Student: The target is a HicA-family addiction module toxin from Bacteria candidate phyla.

Target sequence: MSTKLPVVKSKQVLKALLKANFKLVRQKGSHADLHHPDCRRTIVPIHTVDISKGTLRVILRQTEISIQEFTDLL

Starting nanobody: QVQLQESGGGLVQAGGSLRLSCTASGRTFDIIQMGWFRQAPGKDREFVAAILWSSGSTDNAGSVKGRFTISRDNAKNTVYLQMNSLKPEDTAVYYCAATPLKRTTSDELYLYWGQGTQVTVSS

Predicted structure:
Amino acid sequence: MSTKLPVVKSKQVLKALLKANFKLVRQKGSHADLHHPDCRRTIVPIHTVDISKGTLRVILRQTEISIQEFTDLL
Amino acid sequence: QVQLQESGGGLVQAGGSLRLSCTASGRTFDIIQMGWFRQAPGKDREFVAAILWSSGSTDNAGSVKGRFTISRDNAKNTVYLQMNSLKPEDTAVYYCAATPLKRTTSDELYLYWGQGTQVTVSS
Repeated sequence: MSTKLPVVKSKQVLKALLKANFKLVRQKGSHADLHHPDCRRTIVPIHTVDISKGTLRVILRQTEISIQEFTDLL
Repeated sequence: QVQLQESGGGLVQAGGSLRLSCTASGRTFDIIQMGWFRQAPGKDREFVAAILWSSGSTDNAGSVKGRFTISRDNAKNTVYLQMNSLKPEDTAVYYCAATPLKRTTSDELYLYWGQGTQVTVSS
């Protein structure tokens, strides 16, 4: 079981969240709003550089996805 | 969760035409934009054209503007690339790609990819 936060880009985060049944509900500027049918939601920045670890931690907290679970979705 | 299958590639003489097709299957609800990219030997993959699934709005790379037309048939979950006035420099593997994002030409923002279809334009 990995406890290390992976280095990922926006498309990897988006793809993982779609696998976890989140849906993109709005794209505004450089951000994508994703909602789950159970009312969980997060915002993913849209760019081509690595997502900061701080941002990824917020995304995982808001989506209630563990680091291991996220790694398995990659 | 989305599979893309290209078809229609082949060998054609300069000045000729080809029509590529790409059919999407699986969880296609997540697709907002589909596009075509191409990669010639020894070169980076480059954007060719994209179409918004709902509105049909299109975007074309400058190098193919006026020669290539992207279109869609939503009932068949299919996009097409009509390639006219083909030149030897259009020789490449053409890839269909799909994304839940709109207004992007960056291949790093396309989530789903086909296996590619070869287009070869002889002089």

Tutor: All the structures and binding effects we discuss are computed predictions, and none is a laboratory measurement.

Student: With residues numbered sequentially along each chain, the first round makes D30->Y/L109->V in the nanobody. What happens?

Tutor: Predicted affinity falls sharply, so the starting design stays the baseline. There, D30 in CDR1 forms a salt bridge with target K23, and L109 in CDR3 rests against target I46. Tyrosine removes the charge and valine shortens the hydrophobic reach. The variant cannot be placed reliably on the target, and either mutation could be responsible.

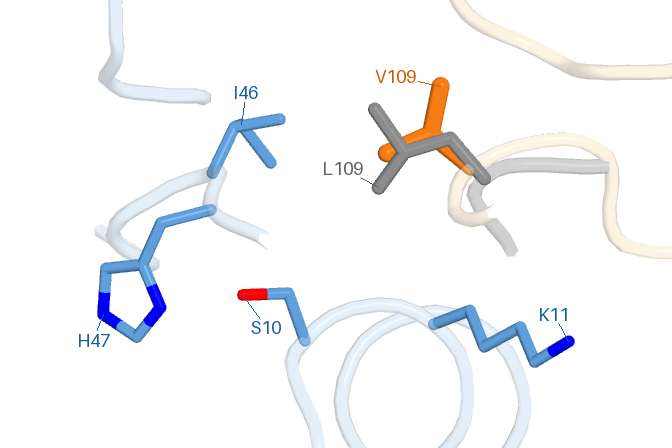
L109->V is shown near target S10, K11, I46 and H47, with the old side chain gray, the new one orange and target residues blue. Only one of the repeated predictions is pictured each time, with dashes for its possible hydrogen bonds; a bond that most other predictions lack is treated as absent in the text.

Student: What about P100->A/K102->I, both in CDR3?

Tutor: This brings a large fall in predicted affinity. In the baseline, P100 lies against target L18, and the backbone of K102 hydrogen-bonds to target Q27. No dependable binding mode emerges for the variant. Losing the proline ring may loosen the loop and its fit against L18, though this round cannot separate the mutations.

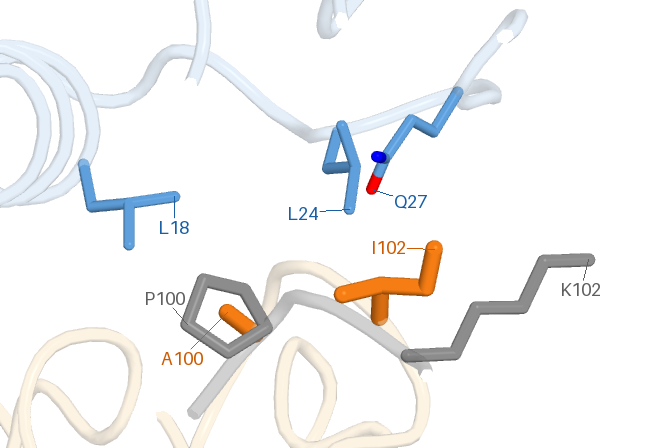
P100->A/K102->I is shown with target L18, L24 and Q27.

Student: How does F29->S in CDR1 fare?

Tutor: Predicted affinity rises, and this becomes the baseline. The phenylalanine only grazes target K23, and the serine makes no lasting contact, so the contacts do not explain the gain. Perhaps a small polar residue lets CDR1 settle more comfortably than a bulky ring does.

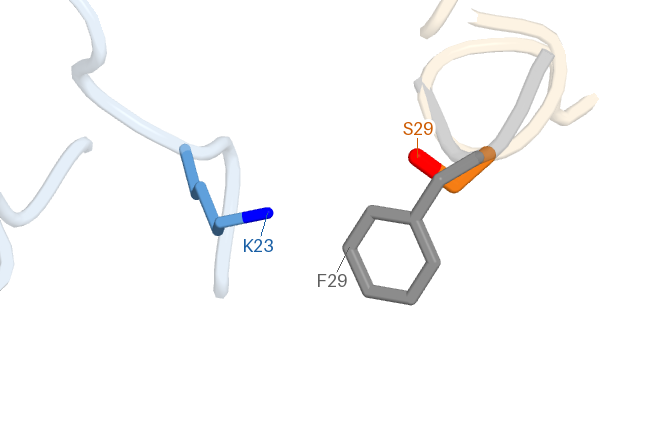
F29->S is shown beside target K23.

Student: With S29 in place, what does K102->I/S106->N in CDR3 do?

Tutor: It lowers predicted affinity, and the pair is dropped. I102 keeps the backbone hydrogen bond to target Q27 but loses the packing that lysine makes against it. Binder position 106 just brushes target T48 as either serine or asparagine. The cost could come from the lost packing or from the larger residue at 106.

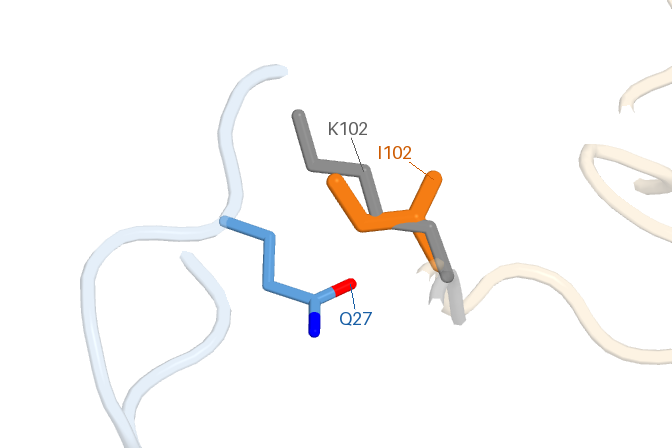
K102->I is shown beside target Q27.

Student: And R27->M/L111->D, in CDR1 and CDR3?

Tutor: Predicted affinity falls steeply. In the baseline, binder R27 hydrogen-bonds to the backbone of target L18, although it sits near the like charge of target K23. L111 nestles against target K11, L14 and K15. The variant has no trustworthy placement. Methionine cannot donate that side-chain hydrogen bond, and aspartate probably suits a patch of leucine and lysine carbon chains poorly, despite the positive charges nearby. Either could matter.

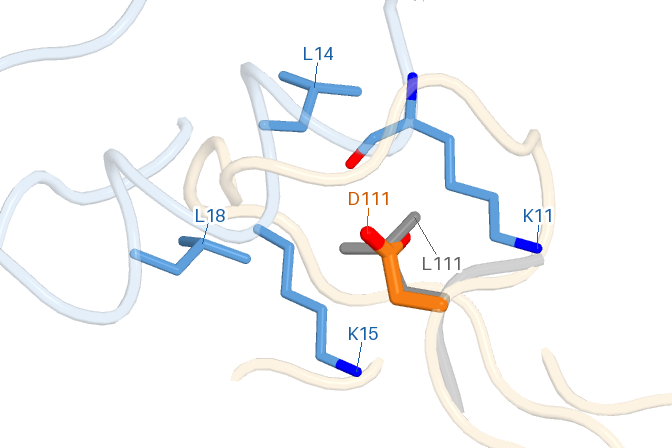
L111->D is laid onto the earlier design's pose, with target K11, L14, K15 and L18.

Student: What comes of I32->G/S54->G, in CDR1 and CDR2?

Tutor: Predicted affinity rises greatly, and both glycines join S29 in the baseline. Neither position holds a steady target contact before or after, and binder K102 even loses its packing against target Q27, so the contacts offer no explanation. Glycine frees space and allows unusual backbone angles, which may help the loops sit well. The credit belongs to the pair.

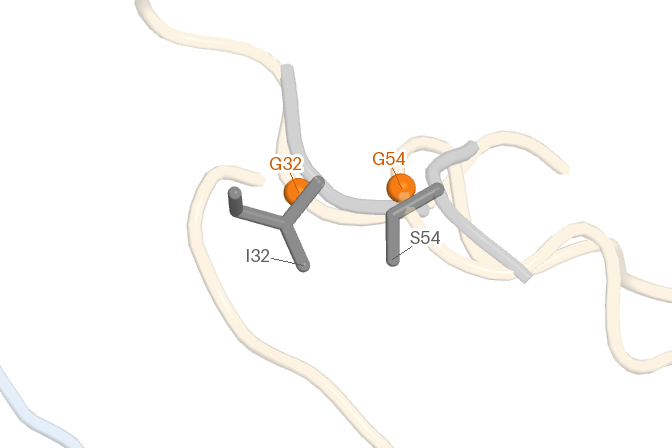
I32->G/S54->G is shown with no target residue close enough to draw.

Student: How does R103->A in CDR3 compare with that baseline?

Tutor: Its predicted affinity is far lower. R103 has only a glancing contact with target Q27, yet with alanine the nanobody binds in a different orientation, where A103 skims target K11. The arginine may support the loop's shape in a way its target contacts do not reveal.

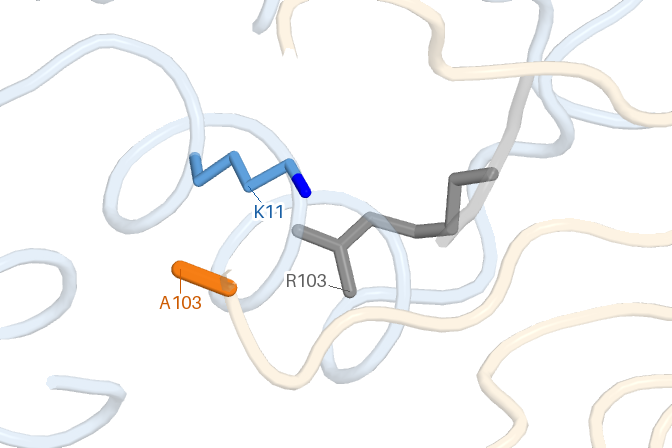
R103->A is shown near target K11, with the old binder laid onto the new pose.

Student: What happens with L109->F in the same loop?

Tutor: Predicted affinity falls, so leucine stays. L109 contacts target I46, while phenylalanine spreads across I46, H47 and T48. Meanwhile binder D30 loses its packing against target L18. The larger ring may nudge the nanobody enough to spoil the fit elsewhere, so broader local contact need not help.

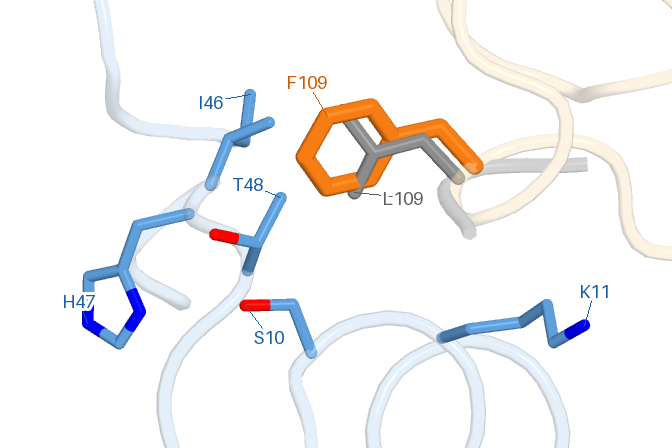
L109->F is shown with target S10, K11, I46, H47 and T48.

Student: And its neighbor, Y110->N?

Tutor: There is a steep fall in predicted affinity. Y110 makes only faint contact with target K11, but the asparagine variant finds no convincing position on the target. So small a contact hardly explains the loss. The aromatic ring may instead brace CDR3 within the nanobody.

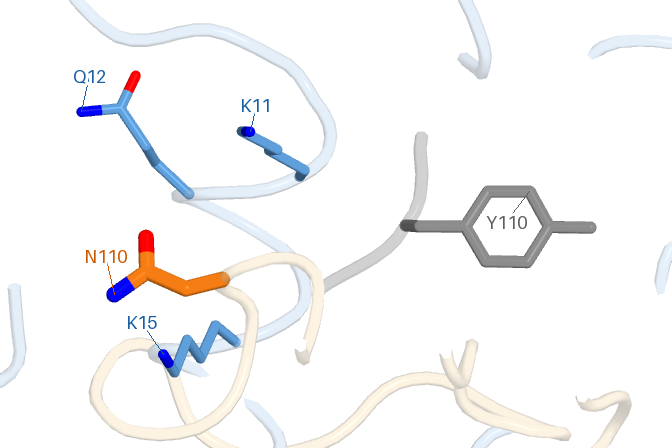
Y110->N is laid onto the earlier design's pose, near target K11, Q12 and K15.

Student: What does L111->F do, one position further along?

Tutor: It sends predicted affinity far down. Leucine fits against K11, L14 and K15 on the target's helix, whereas phenylalanine ends up against strand residues L24 and Q27 in a different binding mode. Both side chains are hydrophobic, which suggests that size and shape matter at this spot.

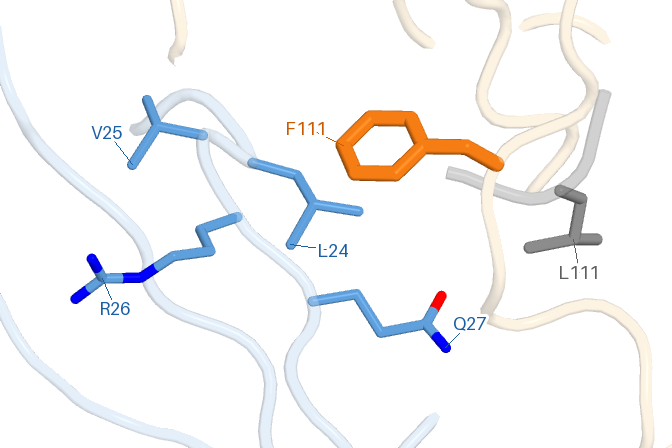
L111->F is shown with target L24, V25, R26 and Q27, with the old binder laid onto the new pose.

Student: How does D30->E/Y110->M turn out?

Tutor: Predicted affinity again falls a long way. Baseline D30 both leans on target L18 and pairs with target K23, while Y110 grazes target K11. The variant's placement is too uncertain to assign contacts. Glutamate keeps the charge but is longer, and methionine lacks the ring. The result fits a need for tyrosine at 110, although D30->E may contribute.

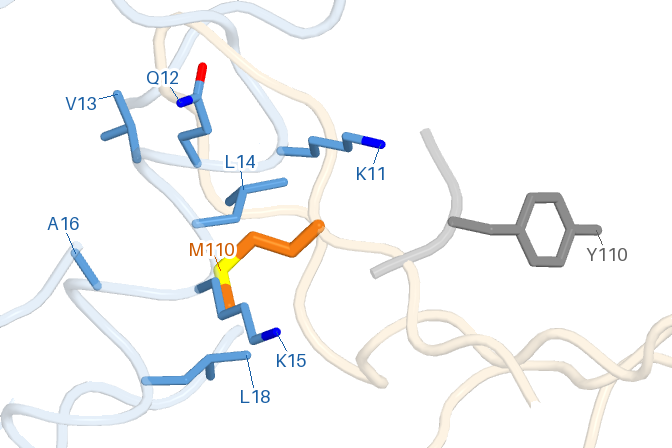
Y110->M is laid onto the earlier design's pose, with target residues including K11, L14, K15 and L18.

Student: What about P100->R/L101->I in CDR3?

Tutor: The pair causes a large drop in predicted affinity. P100 normally meets target L18, and L101 sits among target L14, Q27 and I46. With both changed, no reliable complex is predicted. Arginine brings bulk and charge to a hydrophobic contact, and isoleucine moves the branch point next to the backbone. Either could disturb the fit.

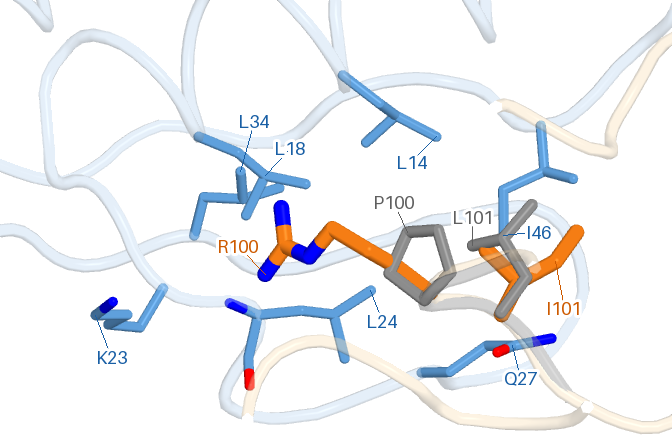
P100->R/L101->I is laid onto the earlier design's pose, with target residues including L14, L18, Q27 and I46.

Student: What is the effect of G32->I/K102->E?

Tutor: Predicted affinity falls heavily. Binder position 32 still has no steady target contact, and E102 keeps the backbone hydrogen bond to target Q27, so the contacts leave the loss unexplained. Restoring isoleucine may undo the gain from the glycine pair, but the charge reversal at 102 could also be costly.

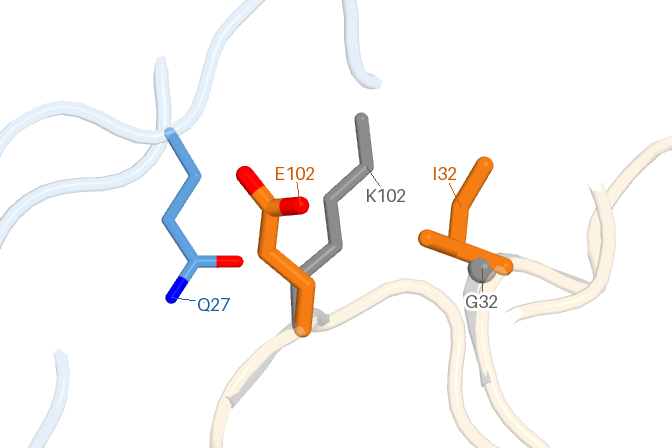
G32->I/K102->E is shown with target Q27.

Student: And K102->I by itself?

Tutor: Predicted affinity is about unchanged, and the baseline keeps lysine. The hydrogen bond to target Q27 survives, as expected for one made by the backbone. This points toward P100->A and S106->N as the costly partners in the earlier pairs, though only tentatively, because those rounds have different baselines.

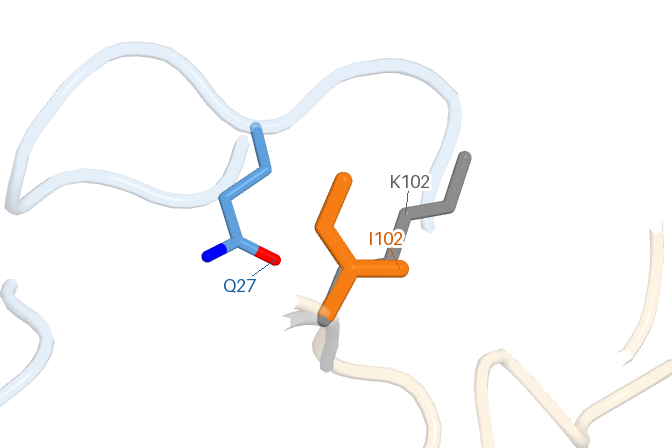
K102->I is shown next to target Q27.

Student: What does R103->D give?

Tutor: A sharp fall in predicted affinity. Arginine's light contact with target Q27 gives way to a salt bridge between D103 and target K11, but in a different binding orientation. Alanine and aspartate both rearrange the complex, which suggests that losing arginine is the problem and that a new charge pair does not make up for it.

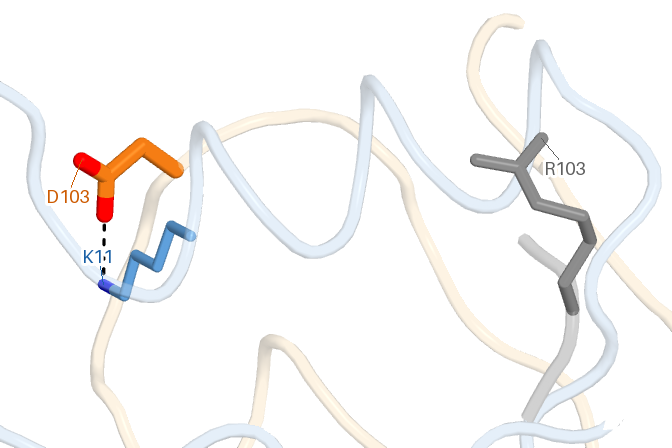
R103->D is shown near target K11, with the old binder laid onto the new pose.

Student: How about K102->A?

Tutor: Predicted affinity holds roughly level, and the baseline stays. Alanine makes the same backbone hydrogen bond to target Q27 as lysine and isoleucine. On this baseline, the lysine's length and positive charge both appear dispensable.

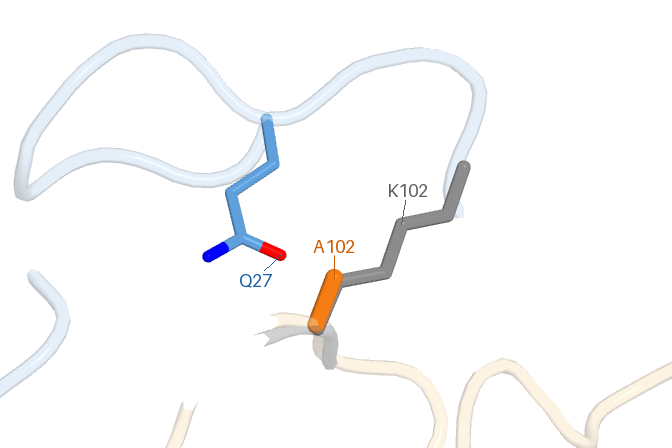
K102->A is shown beside target Q27.

Student: And L101->I alone?

Tutor: Predicted affinity falls by a wide margin. Leucine's contacts with target L14, Q27 and I46 are lost as the nanobody shifts, and isoleucine lies against target T42 and I43 instead. The two are isomers, so the site seems sensitive to where the side chain branches. This mutation could by itself account for the loss with P100->R/L101->I, leaving the arginine's effect unknown.

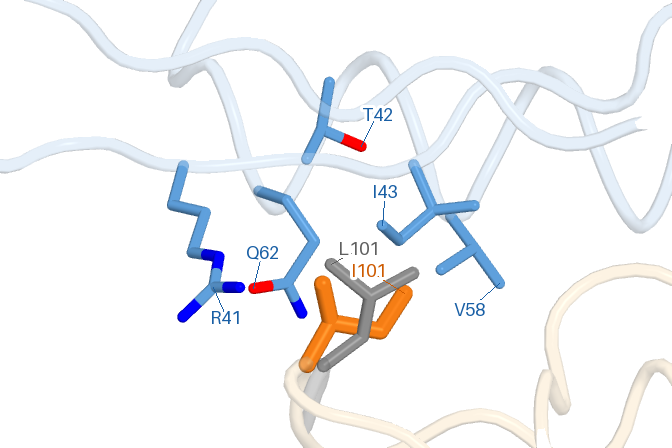
L101->I is shown with target R41, T42, I43, V58 and Q62, with the old binder laid onto the new pose.

Student: Which design comes out best overall?

Tutor: The one carrying F29->S/I32->G/S54->G. Its predicted affinity is far above that of the start, and its modelled interface is moderately confident.

Final nanobody: QVQLQESGGGLVQAGGSLRLSCTASGRTSDIGQMGWFRQAPGKDREFVAAILWGSGSTDNAGSVKGRFTISRDNAKNTVYLQMNSLKPEDTAVYYCAATPLKRTTSDELYLYWGQGTQVTVSS

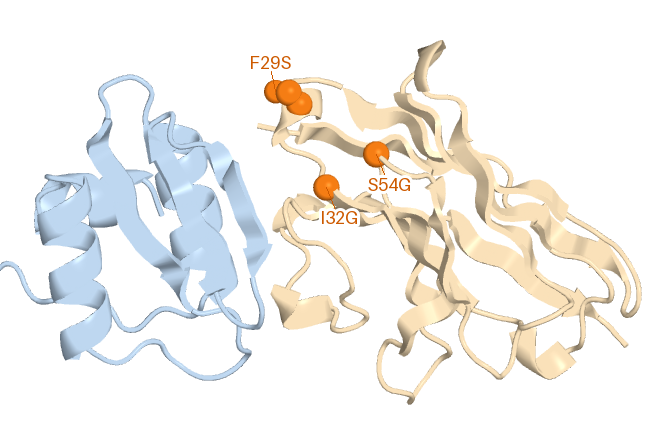
The whole final complex is shown with the target pale blue, the binder pale orange and the side chains that differ from the start as orange spheres.

Student: So what does this target want from a binder?

Tutor: The predictions favor a closely fitted, largely hydrophobic CDR3 contact surface. The clearest preferences are leucine at 101, against target L14, Q27 and I46, and leucine at 111, against target K11, L14 and K15. Leucine is also favored at 109, against target I46. Around these, binder P100, E108, Y112 and framework Q1 meet target L18, T48, K15 and K19, respectively. In CDR1, R27 hydrogen-bonds to the backbone of target L18 and the acidic D30 pairs with target K23, though neither is tested alone. Binder position 102 reaches target Q27 through its backbone and accepts lysine, isoleucine or alanine.

The predictions also favor keeping binder R103 and Y110, despite their faint contacts. They disfavor phenylalanine at 109 or 111 and isoleucine at 101, however conservative those swaps look. The predicted gains come from leaving the main contacts in place and using small residues outside them: serine at 29, and glycines at 32 and 54 together.